The target is an HTH hxlR-type domain-containing protein from unclassified Prevotella.

Target sequence: MDKNNNICLGDTLFPDCPVRNILARIGDKWSLLLMHQMMHHQEPMRFSDIRKAIPDISQKVLTSTLRNLEADGFLVRKVYAEVPPHTEYTLTPRAHSFMAACRPMVDWAIDNFAAIMKDRIKTSARRTHCEGASA

Starting minibinder sequence: GKEELLAQRAEVNKAMDENDRAKDEFVRLADESGDGEERRRNNLLVIIAAQIQILRVADYPRLEAAAASQ

A model of the two together, with the target as the first chain:
Amino acid sequence: MDKNNNICLGDTLFPDCPVRNILARIGDKWSLLLMHQMMHHQEPMRFSDIRKAIPDISQKVLTSTLRNLEADGFLVRKVYAEVPPHTEYTLTPRAHSFMAACRPMVDWAIDNFAAIMKDRIKTSARRTHCEGASA
Amino acid sequence: GKEELLAQRAEVNKAMDENDRAKDEFVRLADESGDGEERRRNNLLVIIAAQIQILRVADYPRLEAAAASQ
């Protein structure tokens, strides 16, 4: 009997795995856009600041997205007792850790996309030895 | 110009919306599965869909900046 069932990437890709369950909850457009914008903007952000950073999001969707991310511990909501009072949202260390875990794939894609597209164009245009015909 | 970039942004938003719908369907199919094989396949598709979305989200601010005609 195997001693450790969580050894490899294969185990994390299969039933009851934490990776799938986390990504099912927060791997959607709005959750990812929200965390991305908050990470690249000066924190903390007010509701209106977030709407300006994500102009296509409706107020209803932003409210539910913020609630869900707060519930899962990816952001905290803080009310400041001012006149008038205001509310700010801040990413937690959990959210920063998650976004950092996403970064290598993003960086790889950014670094390799141009070269990949250049190779596609070469293949589409000609066989292996037709490169010089581009003149 | 600006109209082309706005159309590109709209196309990316549509692709992101379609991707979310597909991911939700894979979640539903996995949750309905009582067997290991089909559930595992759909769980993998959830992960792949989310990773594609992560990549699209990373590119989205660039499209916003380009549409603003810098």

All structures and binding effects here are computed, not measured, and may be mistaken.

Is a candidate with R to M at position 9, R to E at 40 and V to I at 46 a stronger binder than the baseline, our starting design? No, it is predicted to be far weaker. In the baseline, the binder's R9 grazes target D56, R40 rests on target F14, and V46 sits against target R20 and A24. The candidate has no reliable placement on the target, so its new contacts are unknown. Losing positive charge or crowding position 46 could matter, but the effects can't be separated.

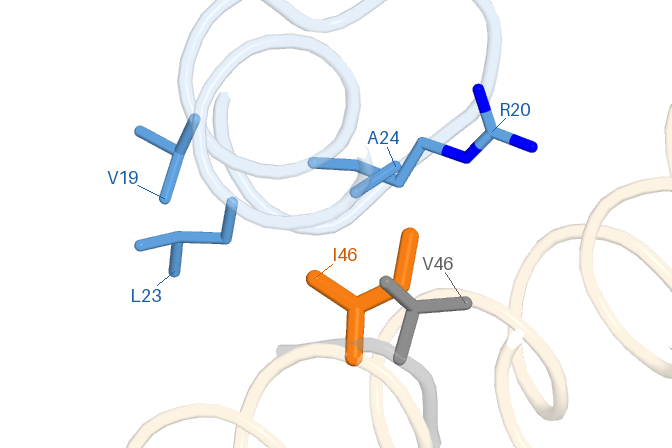
V to I at position 46, laid onto the baseline's pose near target V19, R20, L23 and A24, with the old side chain gray, the new one orange and target residues blue. Only one of the repeated predictions is pictured each time, with dashes for its possible hydrogen bonds; the text follows the consensus of the predictions, so the two can differ.

Does the binder gain or lose affinity with D to A at position 20 and E to D at 64? It is predicted to lose affinity. The binder's D20 lies uncomfortably near the like charge of target D28, but it also leans on D28 and K29 and hydrogen bonds to the K29 backbone. Binder E64 has no lasting contact. Alanine removes the repulsion along with the side chain's ability to hydrogen bond, which may be a poor trade, though the pose is uncertain and neither mutation is tested alone.

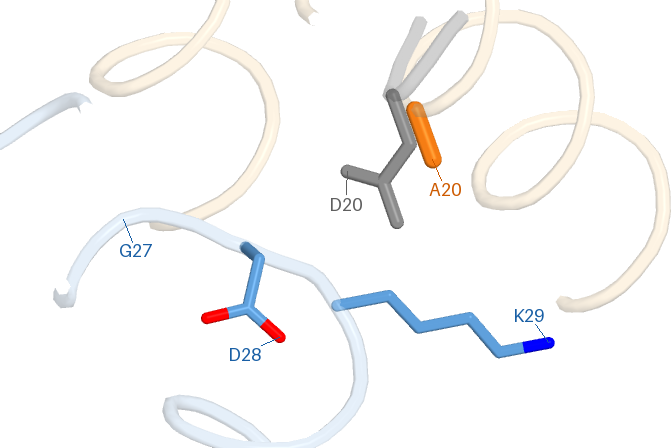
D to A at position 20, beside target G27, D28 and K29.

Could M to Q at position 16, with D to E at 31, weaken the interaction? Yes, the prediction is much weaker binding, with no dependable pose. The binder's M16 lies along target K29, and its D31 forms a salt bridge with target R20. Glutamine is a more polar partner for the lysine's hydrocarbon stem, while glutamate keeps the charge but moves it farther out. Either could be responsible.

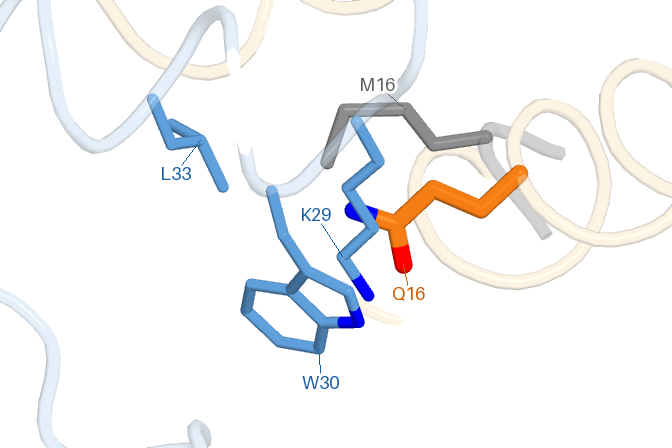
M to Q at position 16, overlaid on the baseline's pose near target K29, W30 and L33.

Does V to K at position 46 send binding up, down or flat? Sharply down, by prediction. The binder's V46 nestles against target R20 and A24, and with lysine the complex no longer settles into a clear arrangement. A long, positive side chain is probably a bad match for a close-fitting spot beside an arginine.

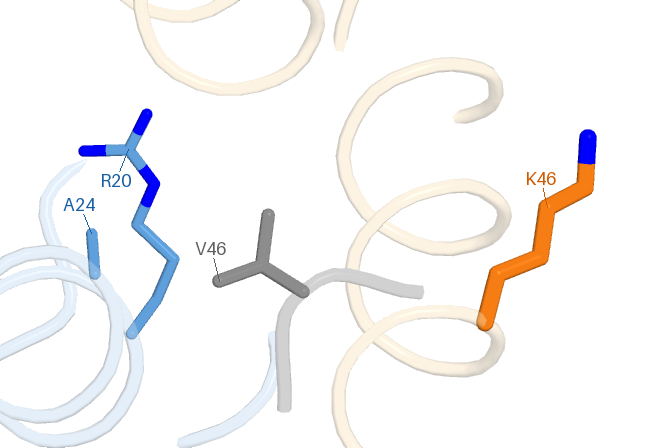
V to K at position 46, superimposed on the baseline's pose beside target R20 and A24.

Is N to Q at position 43 affinity-enhancing, affinity-reducing or neutral? It is predicted to be strongly affinity-reducing. The binder's N43 both touches target R20 and hydrogen bonds to it. Glutamine offers the same amide on a side chain one carbon longer, yet gives no trustworthy pose. This suggests that the exact reach of the amide matters.

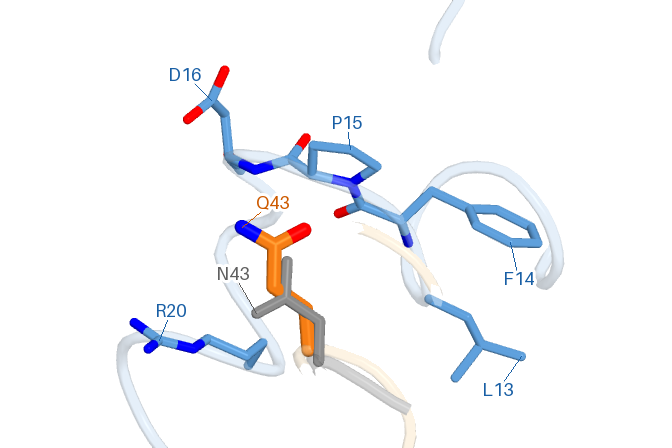
N to Q at position 43, laid onto the baseline's pose near target F14, P15 and R20.

Do M to D at position 16 and N to V at 43 make a stronger binder? No, a far weaker one is predicted, and its placement is unresolved. Aspartate is too short and polar to cover target K29 as the binder's M16 does, and valine cannot supply N43's side-chain hydrogen bond to target R20. That fits a need for a well-placed amide at 43, although position 16 may share the blame.

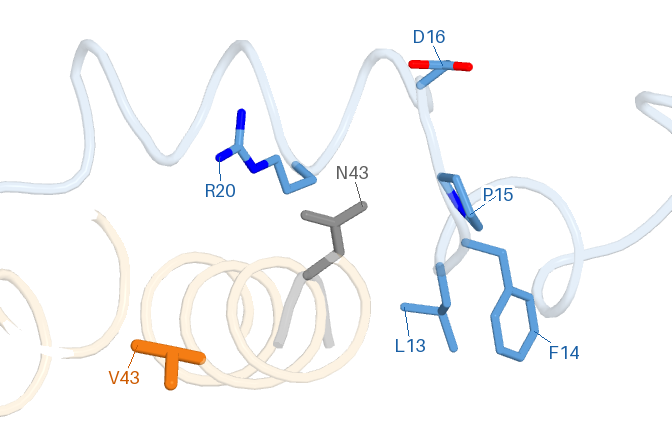
N to V at position 43, overlaid on the baseline's pose near target F14, P15 and R20.

Is affinity gained or lost with M to K at position 16 and L to V at 55? A great deal is lost in the prediction, along with any clear pose. Lysine at 16 would bring a like charge toward target K29. The binder's L55 covers target M105 and V106, a nonpolar patch that the shorter valine may struggle to reach. Every replacement of M16 has come with another mutation, so its own importance remains unproven.

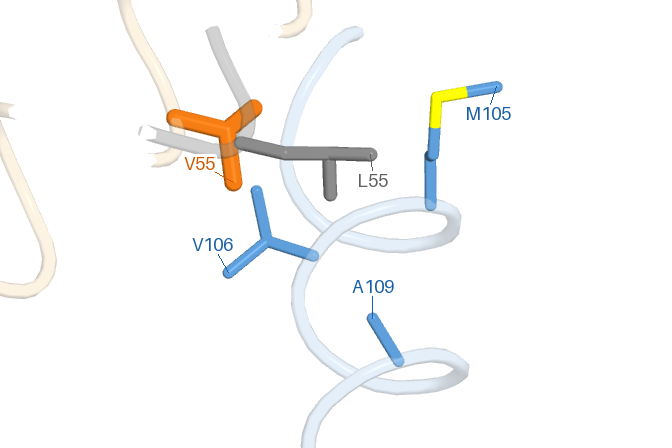
L to V at position 55, superimposed on the baseline's pose near target M105, V106 and A109.

Could P to V at position 61 weaken the interaction? Unlikely; it is predicted to strengthen it. The binder's P61 only brushes target H36 and Q37, whereas valine sits properly against H36. Elsewhere, binder Q53 picks up target D28, while V57 leaves target H36 and N13 loses its hydrogen bond to target D56. Position 61 lies in the second helix, where proline cannot donate a backbone hydrogen bond, so a more regular helix may contribute too. This candidate becomes the baseline.

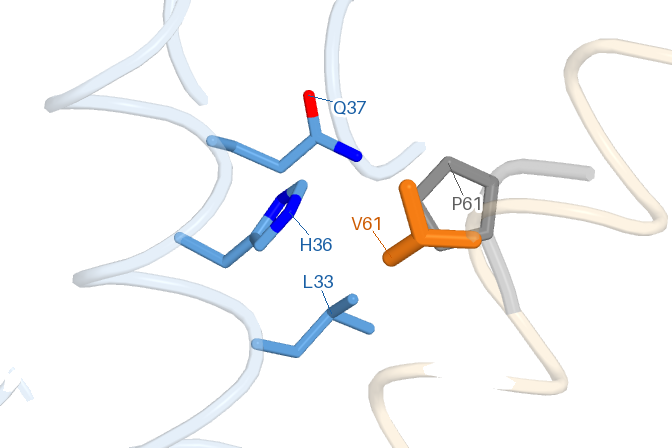
P to V at position 61, near target L33, H36 and Q37.

Up, down or flat: what does V to W at position 27 do to binding? Predicted binding goes far down. In this baseline, V27 on the binder's first helix touches target R20. Tryptophan can stack well against arginine, but this candidate finds no convincing pose. The likeliest reading is that the large ring has too little room.

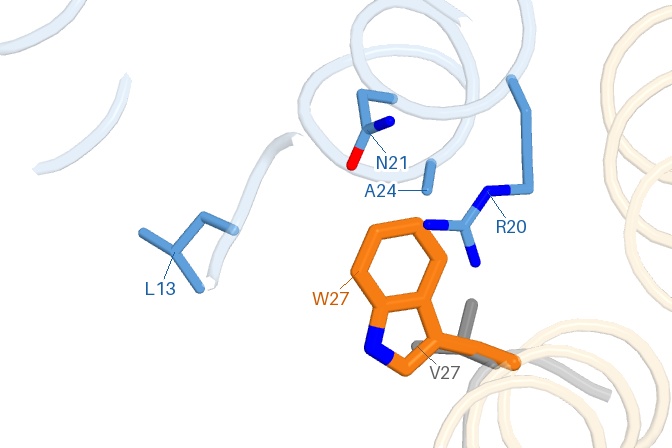
V to W at position 27, near target L13, R20, N21 and A24.

Does L to E at position 6 enhance affinity, reduce it or leave it alone? The mutation is predicted to be about neutral. Neither residue at this early position in the binder's first helix keeps contact with the target, which probably explains the tolerance. Binder Y60 loses its hydrogen bond to target D56 at no evident cost. The baseline keeps its leucine.

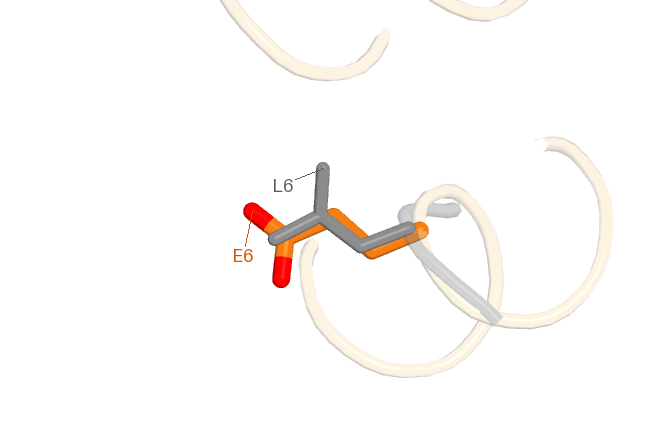
L to E at position 6, with no target residue near enough to draw.

Is the binder stronger with D to S at positions 17 and 20, plus R to N at 39? No, it is predicted to be much weaker, and it cannot be placed with confidence. The binder's D17 forms a salt bridge with target K29, D20 hydrogen bonds to that residue's backbone, and R39 skims target F14. Serines remove the negative charge and may be too short to hold K29. Both candidates that replace D20 fare worse, though neither isolates it.

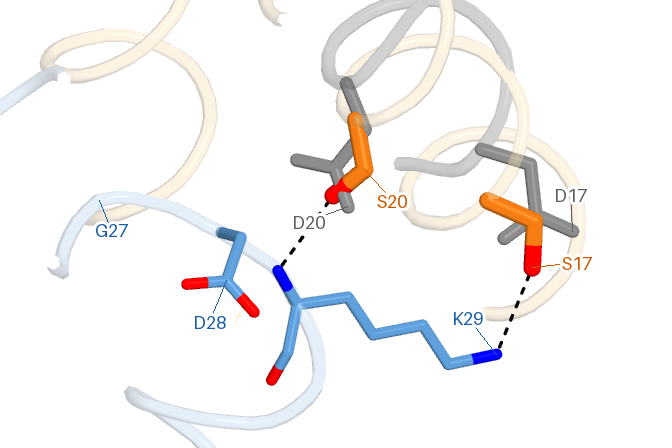
D to S at positions 17 and 20, beside target G27, D28 and K29.

Do D to W at position 31, R to Q at 39 and V to R at 61 gain or lose affinity? They lose heavily in the prediction, leaving the pose in doubt. Tryptophan cannot make the salt bridge from binder D31 to target R20, and it adds bulk where D31 also meets target F14. Glutamine alters the binder's light touch on F14 from position 39, and arginine puts a long, charged group where V61 meets target H36. The salt bridge is a plausible culprit, but only one of several.

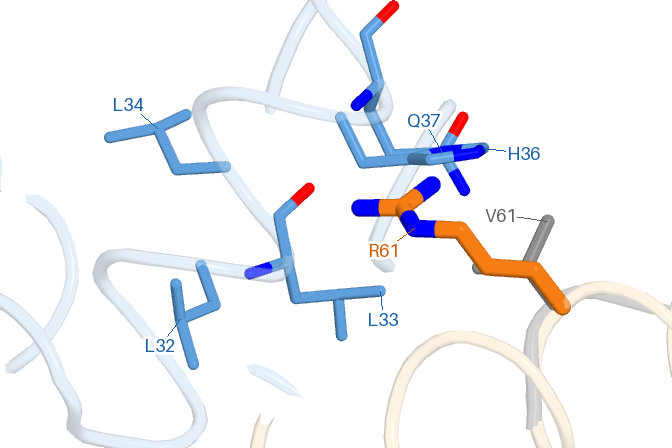
V to R at position 61, laid onto the baseline's pose near target L33, H36 and Q37.

Could V to S at position 46 weaken the interaction? Yes, the predicted loss is large. Serine is smaller and more polar than the binder's V46, and no reliable pose remains to show it against target R20 and A24. With lysine also faring badly, the position seems to need a compact, nonpolar side chain.

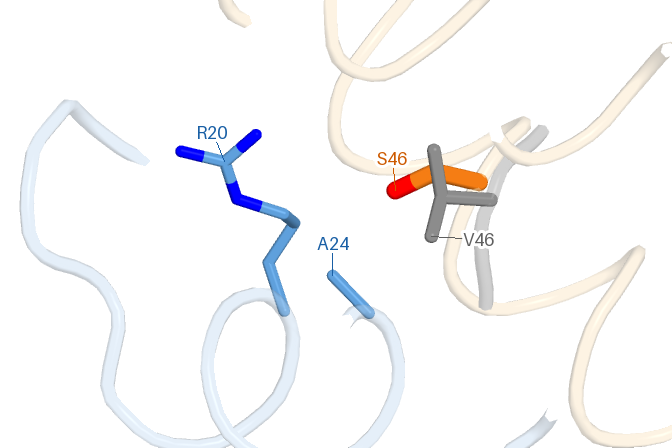
V to S at position 46, beside target R20 and A24.

Is binding up, down or flat after D to I at position 59? Up, according to the prediction. Neither side chain holds a steady contact with the target in this comparison. Binder V57 regains target H36, while I47 loses target L23 and Y60 loses its hydrogen bond to target D56. These contacts don't explain the gain, though isoleucine may suit the second helix better than aspartate does. The mutation joins the baseline.

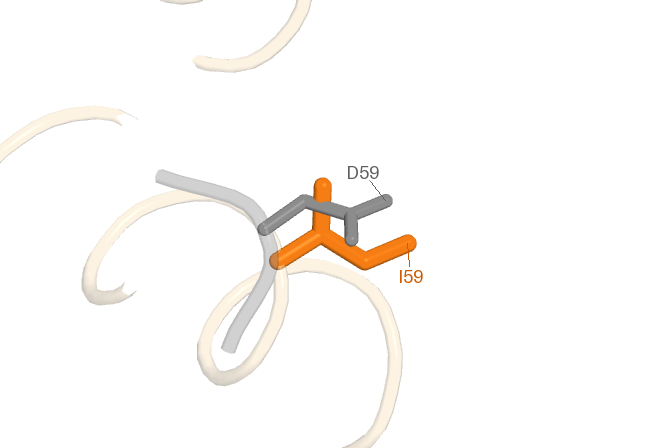
D to I at position 59, with no target residue close enough to show.

Are Q to L at position 51 and A to G at 58 together enhancing, reducing or neutral? They are predicted to enhance affinity. The binder's Q51 barely reaches target L23, and leucine has no steady partner. Binder A58 rests on target V106, while glycine only grazes V106 and I110. Binder Q53 gains target G27, but I47 loses target V19 and V57 loses target H36. The binder may seat a little differently, but the contacts offer no clear reason for the improvement. Both mutations are carried forward.

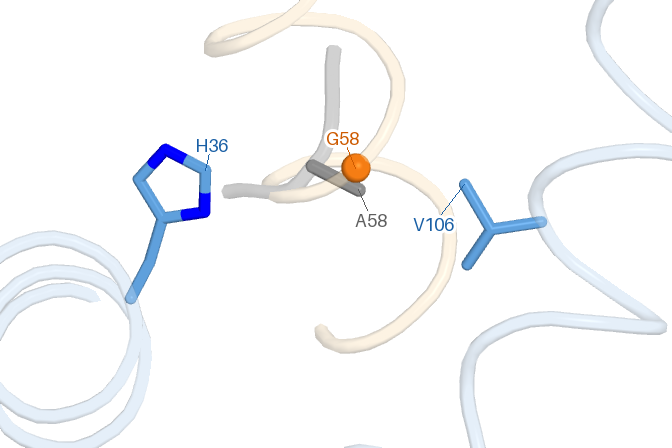
A to G at position 58, near target H36 and V106.

Do D to N at position 17, L to I at 44 and R to L at 56 give a stronger binder? Yes, stronger by prediction. Binder position 17 trades its salt bridge with target K29 for a hydrogen bond, so a charge there appears dispensable. Position 44 goes from a faint touch on target L13 to firm contact with target F14, a natural partner for isoleucine. Binder position 56 has no steady contact before or after. No mutation can take the credit alone, and all three enter the baseline.

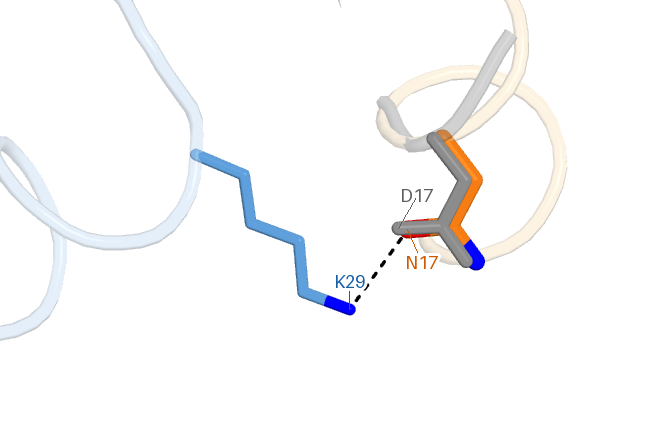
D to N at position 17, beside target K29.

Is affinity gained or lost with A to L at position 50 and I to P at 59? The prediction is a large loss. Binder position 50 keeps target L23 and now also meets G27. Binder I59, which in this baseline rests on target I110, loses that contact as proline. The pose shifts: binder R9 pairs with target D56, I44 meets L13 and L51 meets M105, but Q53 leaves target G27 and R62 loses its salt bridge to target D107. Leucine may wedge the partners apart, proline may distort the helix, or both, so the baseline stands.

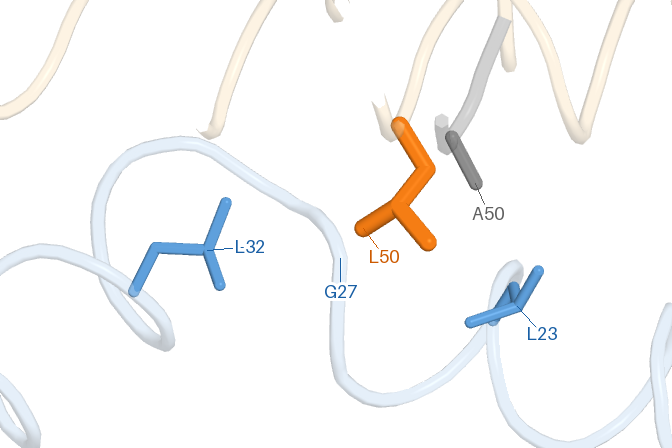
A to L at position 50, near target L23, G27 and L32.

The best design carries N17, I44, L51, L56, G58, I59 and V61. It is predicted to bind far better than the starting design, with a confidently modelled interface.

Final sequence: GKEELLAQRAEVNKAMNENDRAKDEFVRLADESGDGEERRRNNILVIIAALIQILLVGIYVRLEAAAASQ

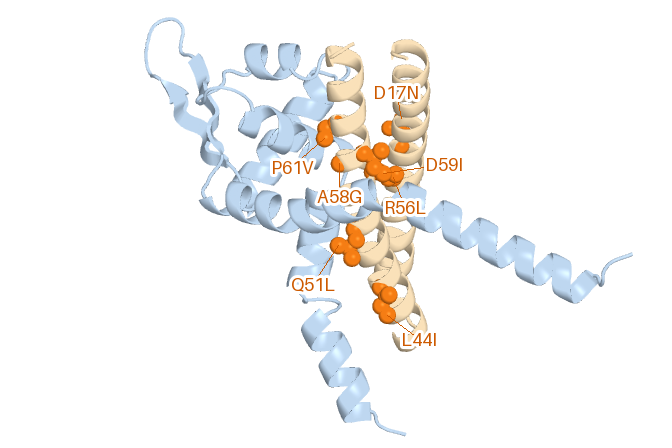
The final complex, with the target pale blue, the binder pale orange and the side chains that differ from the start as orange spheres.

The predictions favor a close fit around target R20 and A24. Binder D31 supplies a salt bridge to R20, N43 a short amide and V46 a compact nonpolar surface, while I44 and I47 cover nearby target F14. Around target K29, they favor keeping the binder's M16 and the hydrogen-bonding N13, N17 and D20, even with target D28 close by.

Along the second helix, the favored design is mostly nonpolar: binder A50 meets target L23, I54 meets L32 and C102, L55 meets M105 and V106, and V57 and Y60 meet L33. Binder I59 and V61 reach target I110 and H36, and the positive R62 pairs with target D107 and D111. Many of these positions are never varied alone, so their roles rest on the modelled structure. The predictions argue most clearly against a bulky ring at 27, a longer amide at 43 and a charged or polar residue at 46, and they suggest keeping proline out of the second helix.